# Side-chain changes in a minibinder against ImmR

The target is the bacterial HTH-type transcriptional regulator ImmR.

Target sequence: MIIRSNLKEVRQDHDITQQEVAAILGVAQNTYSQYENGKIELTAPVLIQLADYYQVSIDYLLGHAGTGRTGNSNMTIMDTRMRELREDRDLSQAQVAKILNCDQSLYSKYERGQRELPLRFALLLADYYHVSLDYLMCRTTKKEIAL

Starting binder sequence: MDYPRRRFLDFFRSIIPYMKQNLGEVLTEEERRFLDEYERNVEEIVATGSLEELSRQRNAFLALLLALRARQKELRRRQ

A model of the two together, with the target as the first chain:
């Protein structure tokens, strides 16, 4: 399923071309165009790179109620907290794979950084763990435990 | 395979030619020499650098990009 994003509006608000954003992502311009119009699915590292460039939250990029400006973010990890969050809740990889409705072997690849986490799974995990996308994607150290 | 390094490599390999081709008119000679040298060594830099250092370098390139865009906008406003 294609998830709505705010990529076009954010790019236009910053007055830059698809060519420039593609250069920032290190992809061909037509690949970026496909992200922007929903023809291919966004992944965690793409979202991290865009959020860092625009200095906004990932939720803001997706058109959710996020902040349009964030403090400095550190891209040194360019990774996720999937393992930490799973282990903190005493869950096996098999249990989380079931939550995502995917194979355990595929989930293991996401967790080890062998495959980029797609946005649809990032959304399911963030919802399940009750954390923001920015926390899940290592862009903030603030736990988003809203209880 | 570790995709963070691959993503950093892809960024440096794309952004440097982009700046030279699209913002070359506002690059200083010092900046152009820096970009040329970095591009020549990019594979070794990415292979040996810490992810934290690579992130700081990416942020520096993004700051340069924004500065070049501002210079170009000002140059074109005068015309």
């Amino acid at each position: 399923m294609i998830i709505r994003s705010n990529l076009k509006e954010v790019r236009q608000d910053h007055d830059i071309t698809q060519q420039e954003v593609a250069a920032i992502l290190g992809v061909a311009q037509n690949t970026y165009s496909q992200y922007e119009n929903g023809k291919i699915e966004l992944t965690a590292p793409v979202l991290i790179q865009l959020a860092d460039y625009y200095q906004v939250s990932i939720d803001y990029l997706l058109g959710h109620a996020g902040t349009g400006r964030t403090g400095n973010s550190n891209m040194t990890i360019m990774d996720t907290r999937m393992r930490e969050l799973r282990e903190d809740r005493d869950l096996s990889q098999a249990q989380v794979a079931k939550i995502l409705n995917c194979d355990q072997s595929l989930y293991s690849k996401y967790e080890r950084g062998q495959r980029e986490l797609p946005l649809r799974f990032a959304l399911l995990l963030a919802d399940y763990y009750h954390v923001s996308l920015d926390y899940l994607m290592c862009r903030t150290t603030k736990k988003e435990i809203a209880l | 395979m570790d995709y963070p390094r691959r993503r950093f490599l892809d960024f440096f390999r794309s952004i440097i030619p982009y700046m030279k081709q699209n913002l070359g008119e506002v690059l200083t000679e010092e900046e152009r020499r820096f970009l040329d040298e970095y591009e020549r060594n990019v594979e070794e830099i990415v292979a040996t650098g810490s992810l934290e250092e690579l992130s700081r370098q990416r942020n520096a390139f993004l700051a340069l990009l924004l500065a070049l865009r501002a210079r170009q906008k000002e140059l074109r406003r005068r015309q």

All structures and outcomes described here come from computational prediction, not from experiment.

## Helix 1 and its target contacts

The first step combines Y3G and E52R, and the binder is predicted to bind worse. Binder Y3 lies against target P45, G113, R115 and E116, whereas glycine only grazes G113. R52 reaches target T76, where E52 had no stable partner. Losing the ring probably outweighs that gain, although the two changes are not tested separately.

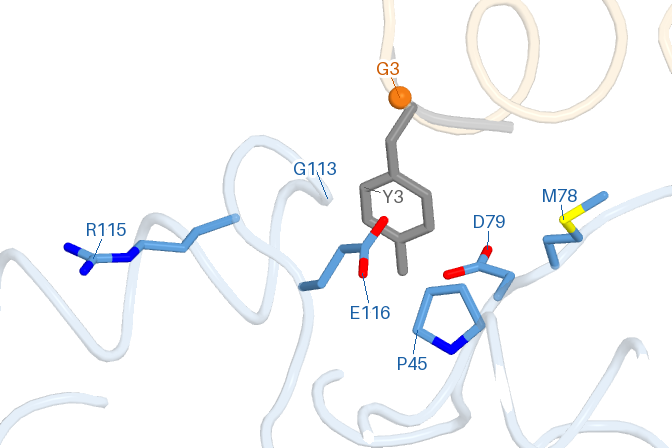
Y3G near target P45, G113, R115 and E116, with the old side chain gray, the new one orange and target residues blue. In every panel, a dashed line is a polar contact in that particular model; the text goes by what most predictions agree on, which may be fewer bonds.

With Y3V and F11V together, the modelled interaction gets much weaker. Both changes replace an aromatic ring with a short branched group, one beside target P45 and the other against target I24. The binder can no longer be placed reliably, and either loss could be responsible.

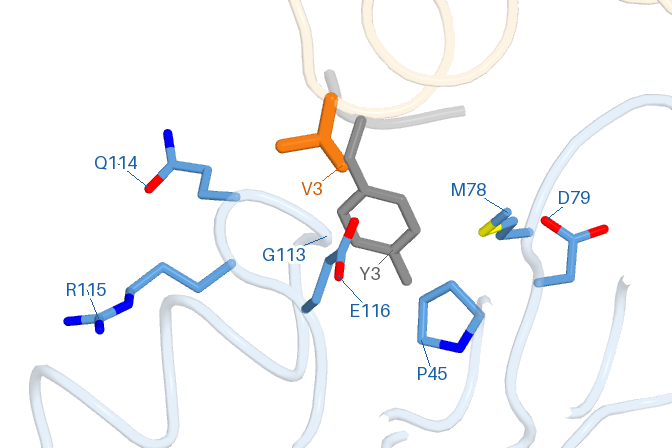
Y3V beside target P45, M78 and the G113 to E116 loop.

S14A alone is expected to give a much weaker binder. Alanine still touches target A23 and G26 but lacks the hydroxyl that hydrogen bonds to the A23 backbone. Elsewhere, binder Y3, F8 and D10 each lose a contact, though Y3 gains a hydrogen bond to target E116. The serine may help hold the whole helix in register.

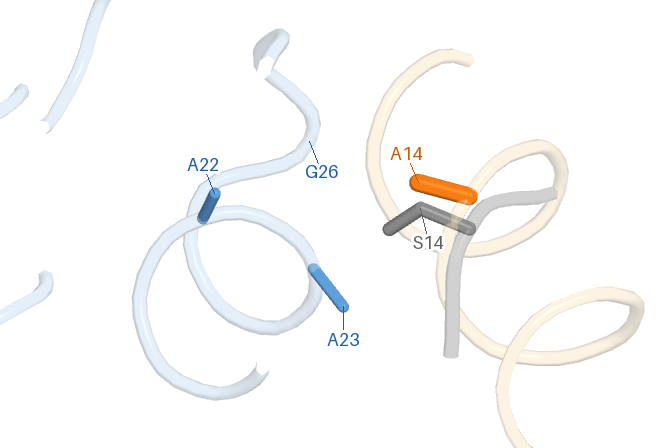
S14A with target A22, A23 and G26.

The next step, Y18E, is predicted to bind far worse. The binder's tyrosine rests on target Q19, E20 and A23 and hydrogen bonds to E20. The variant has no dependable bound structure, plausibly because glutamate removes the ring and brings a like charge next to E20.

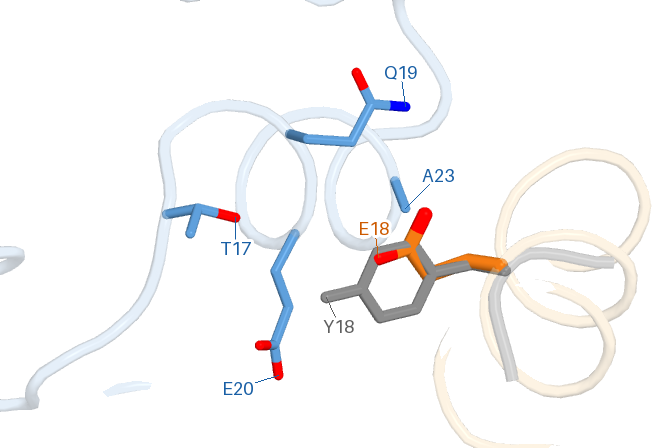
Y18E facing target Q19, E20 and A23.

Y18N also makes the modelled interaction much weaker, and the binder's placement is uncertain. Asparagine is neutral, so charge repulsion cannot explain both results. It can donate hydrogen bonds but probably lacks the reach and surface of tyrosine.

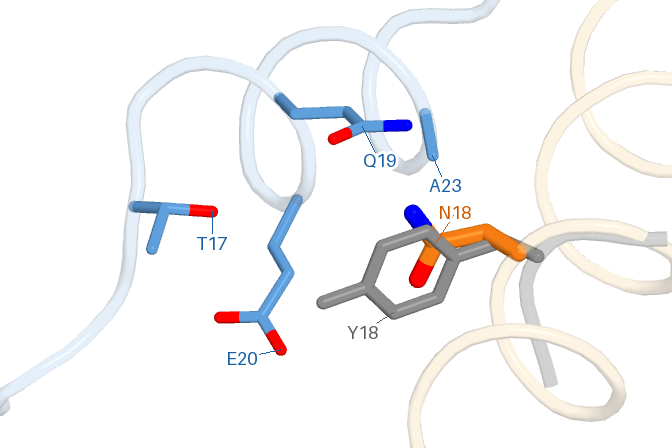
Y18N alongside target T17, Q19, E20 and A23.

With P4H, the design is expected to be a weaker binder. Histidine keeps the proline's contact with target M78, while binder F8 loses its own and binder N59 picks up target M75. Poorer packing around M78 is a possible cause.

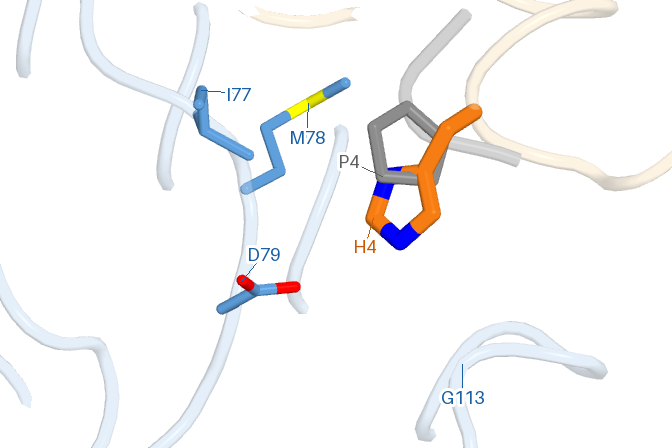
P4H near target I77, M78 and D79.

## Contacts across helices 1 and 3

Y18L paired with E52A is predicted to bind far worse, with no trustworthy arrangement of the complex. Binder E52 has no stable target contact to lose, whereas leucine cannot reproduce the Y18 hydrogen bond to target E20. The earlier steps make Y18L the likelier cause, though this one does not isolate it.

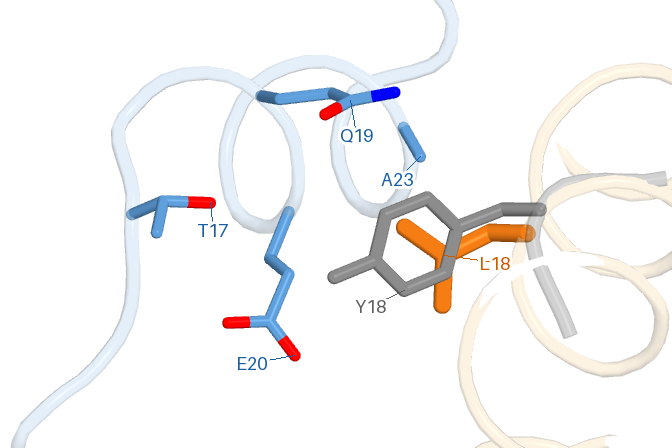
Y18L opposite target Q19, E20 and A23.

Combining D10S with L65K makes the modelled interaction much weaker. In the working design, D10 touches target G26 and L65 lies against target E20 and I24. A charge beside nonpolar I24 may be costly, but the variant's contacts are uncertain and D10S could also contribute.

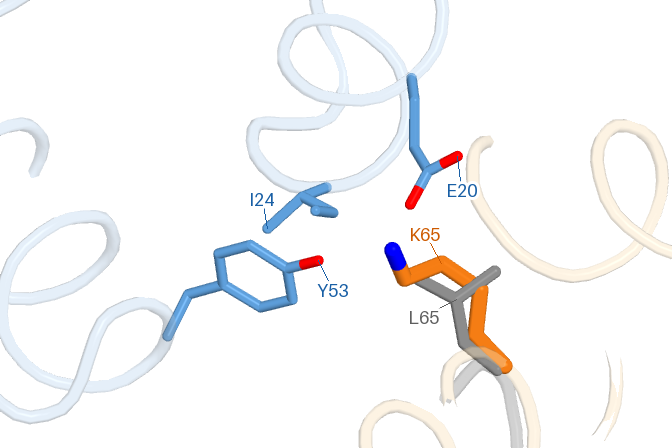
L65K superimposed on the working design's pose, with target E20, I24 and Y53.

L66F is predicted to bind about as well as the working design and is not kept. Phenylalanine turns a glancing contact with target Y53 into a fuller one, but binder I15, L62 and L65 all lose contact with target I24. The gain and the losses may cancel.

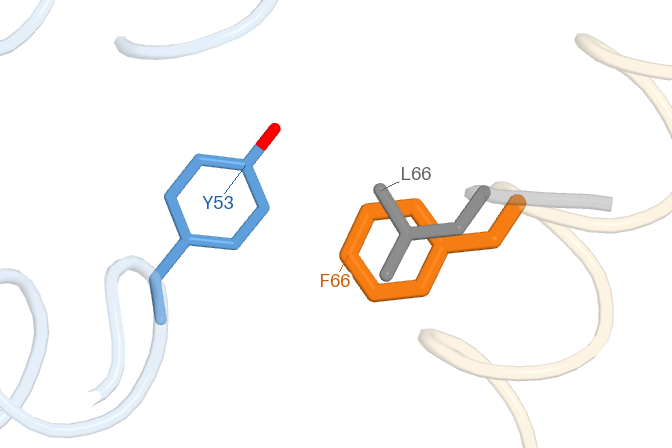
L66F next to target Y53.

Y18R is expected to produce a much weaker binder. Arginine could in principle pair with target E20, yet no reliable complex emerges. Taken with the other replacements, this suggests that the site favors tyrosine's combination of a flat ring and a hydroxyl.

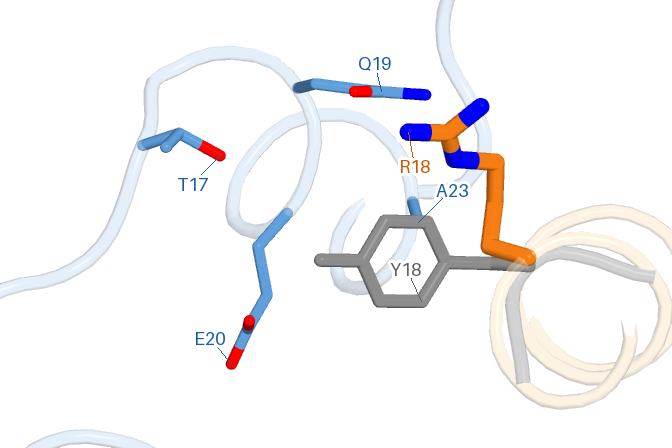
Y18R overlaid on the working design's pose, near target Q19, E20 and A23.

After S14M, the modelled interaction is much weaker. Methionine touches target G26 but loses both the packing and the backbone hydrogen bond at A23. Binder Y3 and R7 each gain a hydrogen bond and lose a packing contact. Since both alanine and methionine fare poorly, the missing hydroxyl is the simplest shared explanation.

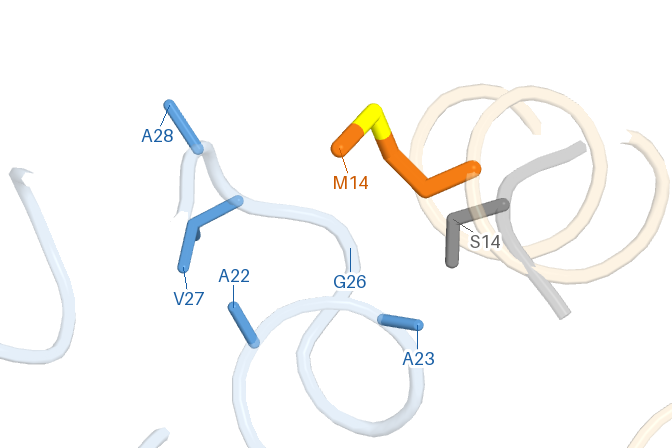
S14M beside target A23, G26, V27 and A28.

The design carrying Y3L and I15T is predicted to bind far worse. Leucine removes the ring that lies on target P45 and the loop around G113, and threonine puts a smaller, polar group where I15 covers target A23 and I24. The binding position is unresolved, and the two effects cannot be separated.

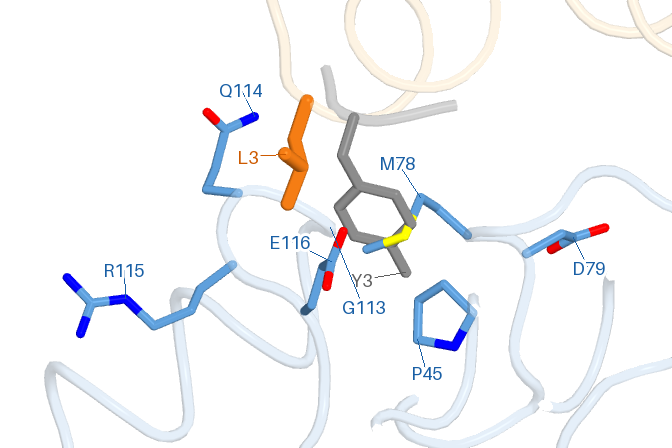
Y3L among target P45, M78, G113, R115 and E116.

## The T76 to D79 loop and the surface around I24 and Y53

P4R with L51N is predicted to bind better, and this variant replaces the starting sequence as the working design. R4 keeps the contact with target M78 and adds a salt bridge to D79, while N51 settles against target I77, which leucine only brushed. Binder Y3 and R58 gain hydrogen bonds to the backbones of target M78 and T76, respectively. A closer fit to this loop probably explains the gain, but neither change can be credited alone.

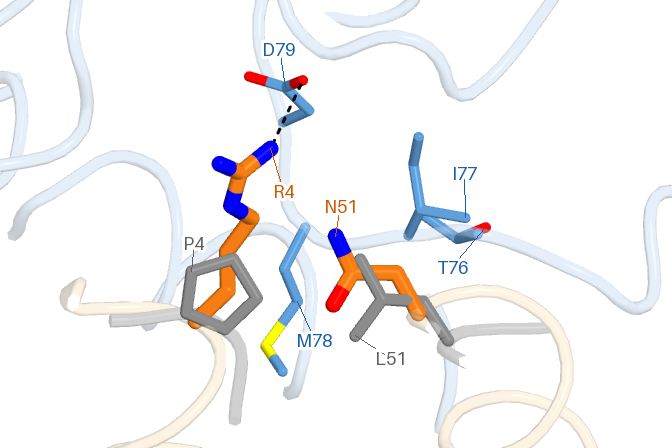
P4R and L51N with target T76, I77, M78 and D79.

Adding R7Y and R69Y makes the modelled interaction much weaker. In the working design, R7 touches target M78 and forms a salt bridge with E116. R69 pairs with target E20, touches I16 and hydrogen bonds to the D15 backbone. Tyrosines cannot supply either charge pair, which may be why the variant has no well-defined placement, although each one's share is unknown.

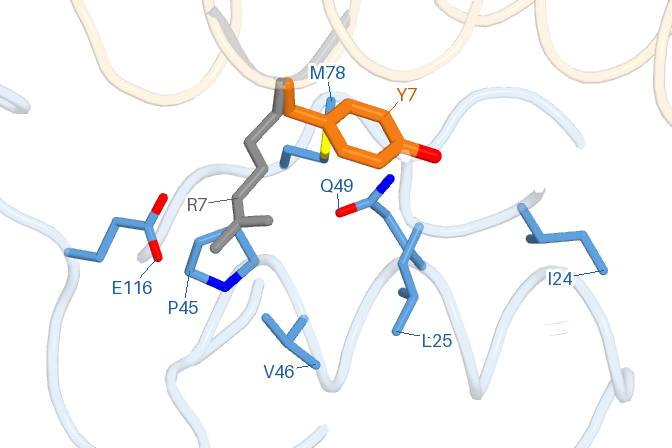
R7Y superimposed on the working design's pose, near target Q49, M78 and E116.

L66K is expected to give a stronger binder and joins the working design. Both leucine, in this background, and lysine lie against target Y53, while binder Y3 gains contact with target M78 and loses R115. These contacts do not clearly explain the improvement. Lysine may suit a partly exposed site, resting its carbon chain on the ring with its charge in water.

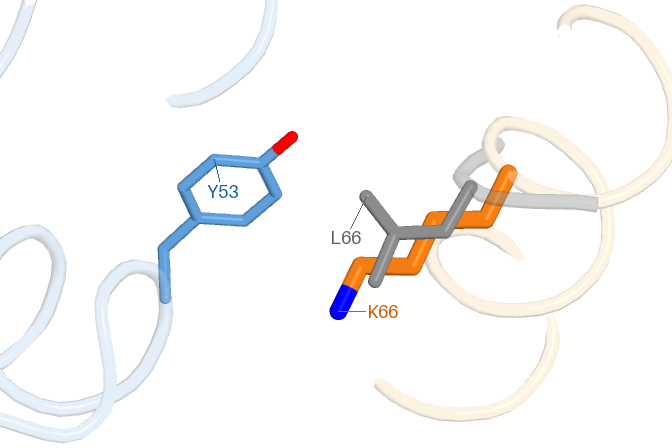
L66K beside target Y53.

With I15K, the design is predicted to bind far worse, and the change is dropped. Isoleucine covers nonpolar target A23 and I24, where lysine would probably have to bury its charge. The variant's structure is too uncertain to show new contacts.

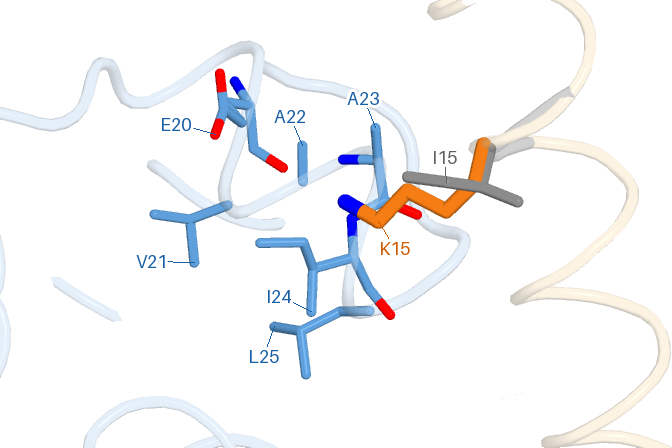
I15K overlaid on the working design's pose, with target E20, A23 and I24.

## The whole interface

The best design carries P4R, L51N and L66K. It is predicted to bind better than the starting binder, and its interface is modelled with confidence.

Final binder sequence: MDYRRRRFLDFFRSIIPYMKQNLGEVLTEEERRFLDEYERNVEEIVATGSNEELSRQRNAFLALLKALRARQKELRRRQ

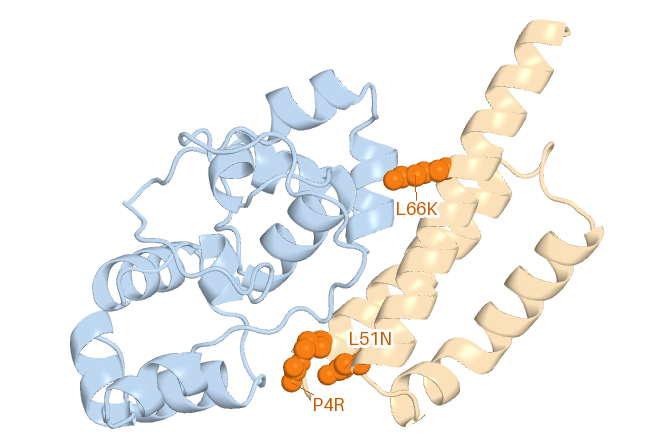
The final complex, with the target pale blue, the binder pale orange and the P4R, L51N and L66K side chains as orange spheres.

Along target Q19 to G26, the predictions favor tyrosine at binder position 18 and serine at 14, hydrogen bonded to target E20 and the A23 backbone, respectively. They also favor nonpolar cover for target I24, supplied by binder F11, I15, L62 and L65, of which only I15 is tested alone.

At the target loops around M78 and G113, the favored binder keeps an aromatic Y3, with F8 against M78 and N51 against I77. Arginines at binder positions 4, 7 and 69 pair with target D79, E116 and E20, respectively, though the support for them, and for Y3 and N51, comes from paired changes. Beside target Y53, lysine is preferred to leucine at position 66.

The predictions argue against removing the binder's S14 hydroxyl, replacing Y18, shrinking the rings at 3 and 11 together, or giving up both R7 and R69. They also disfavor lysine at position 15, on the target's nonpolar A23 and I24 patch.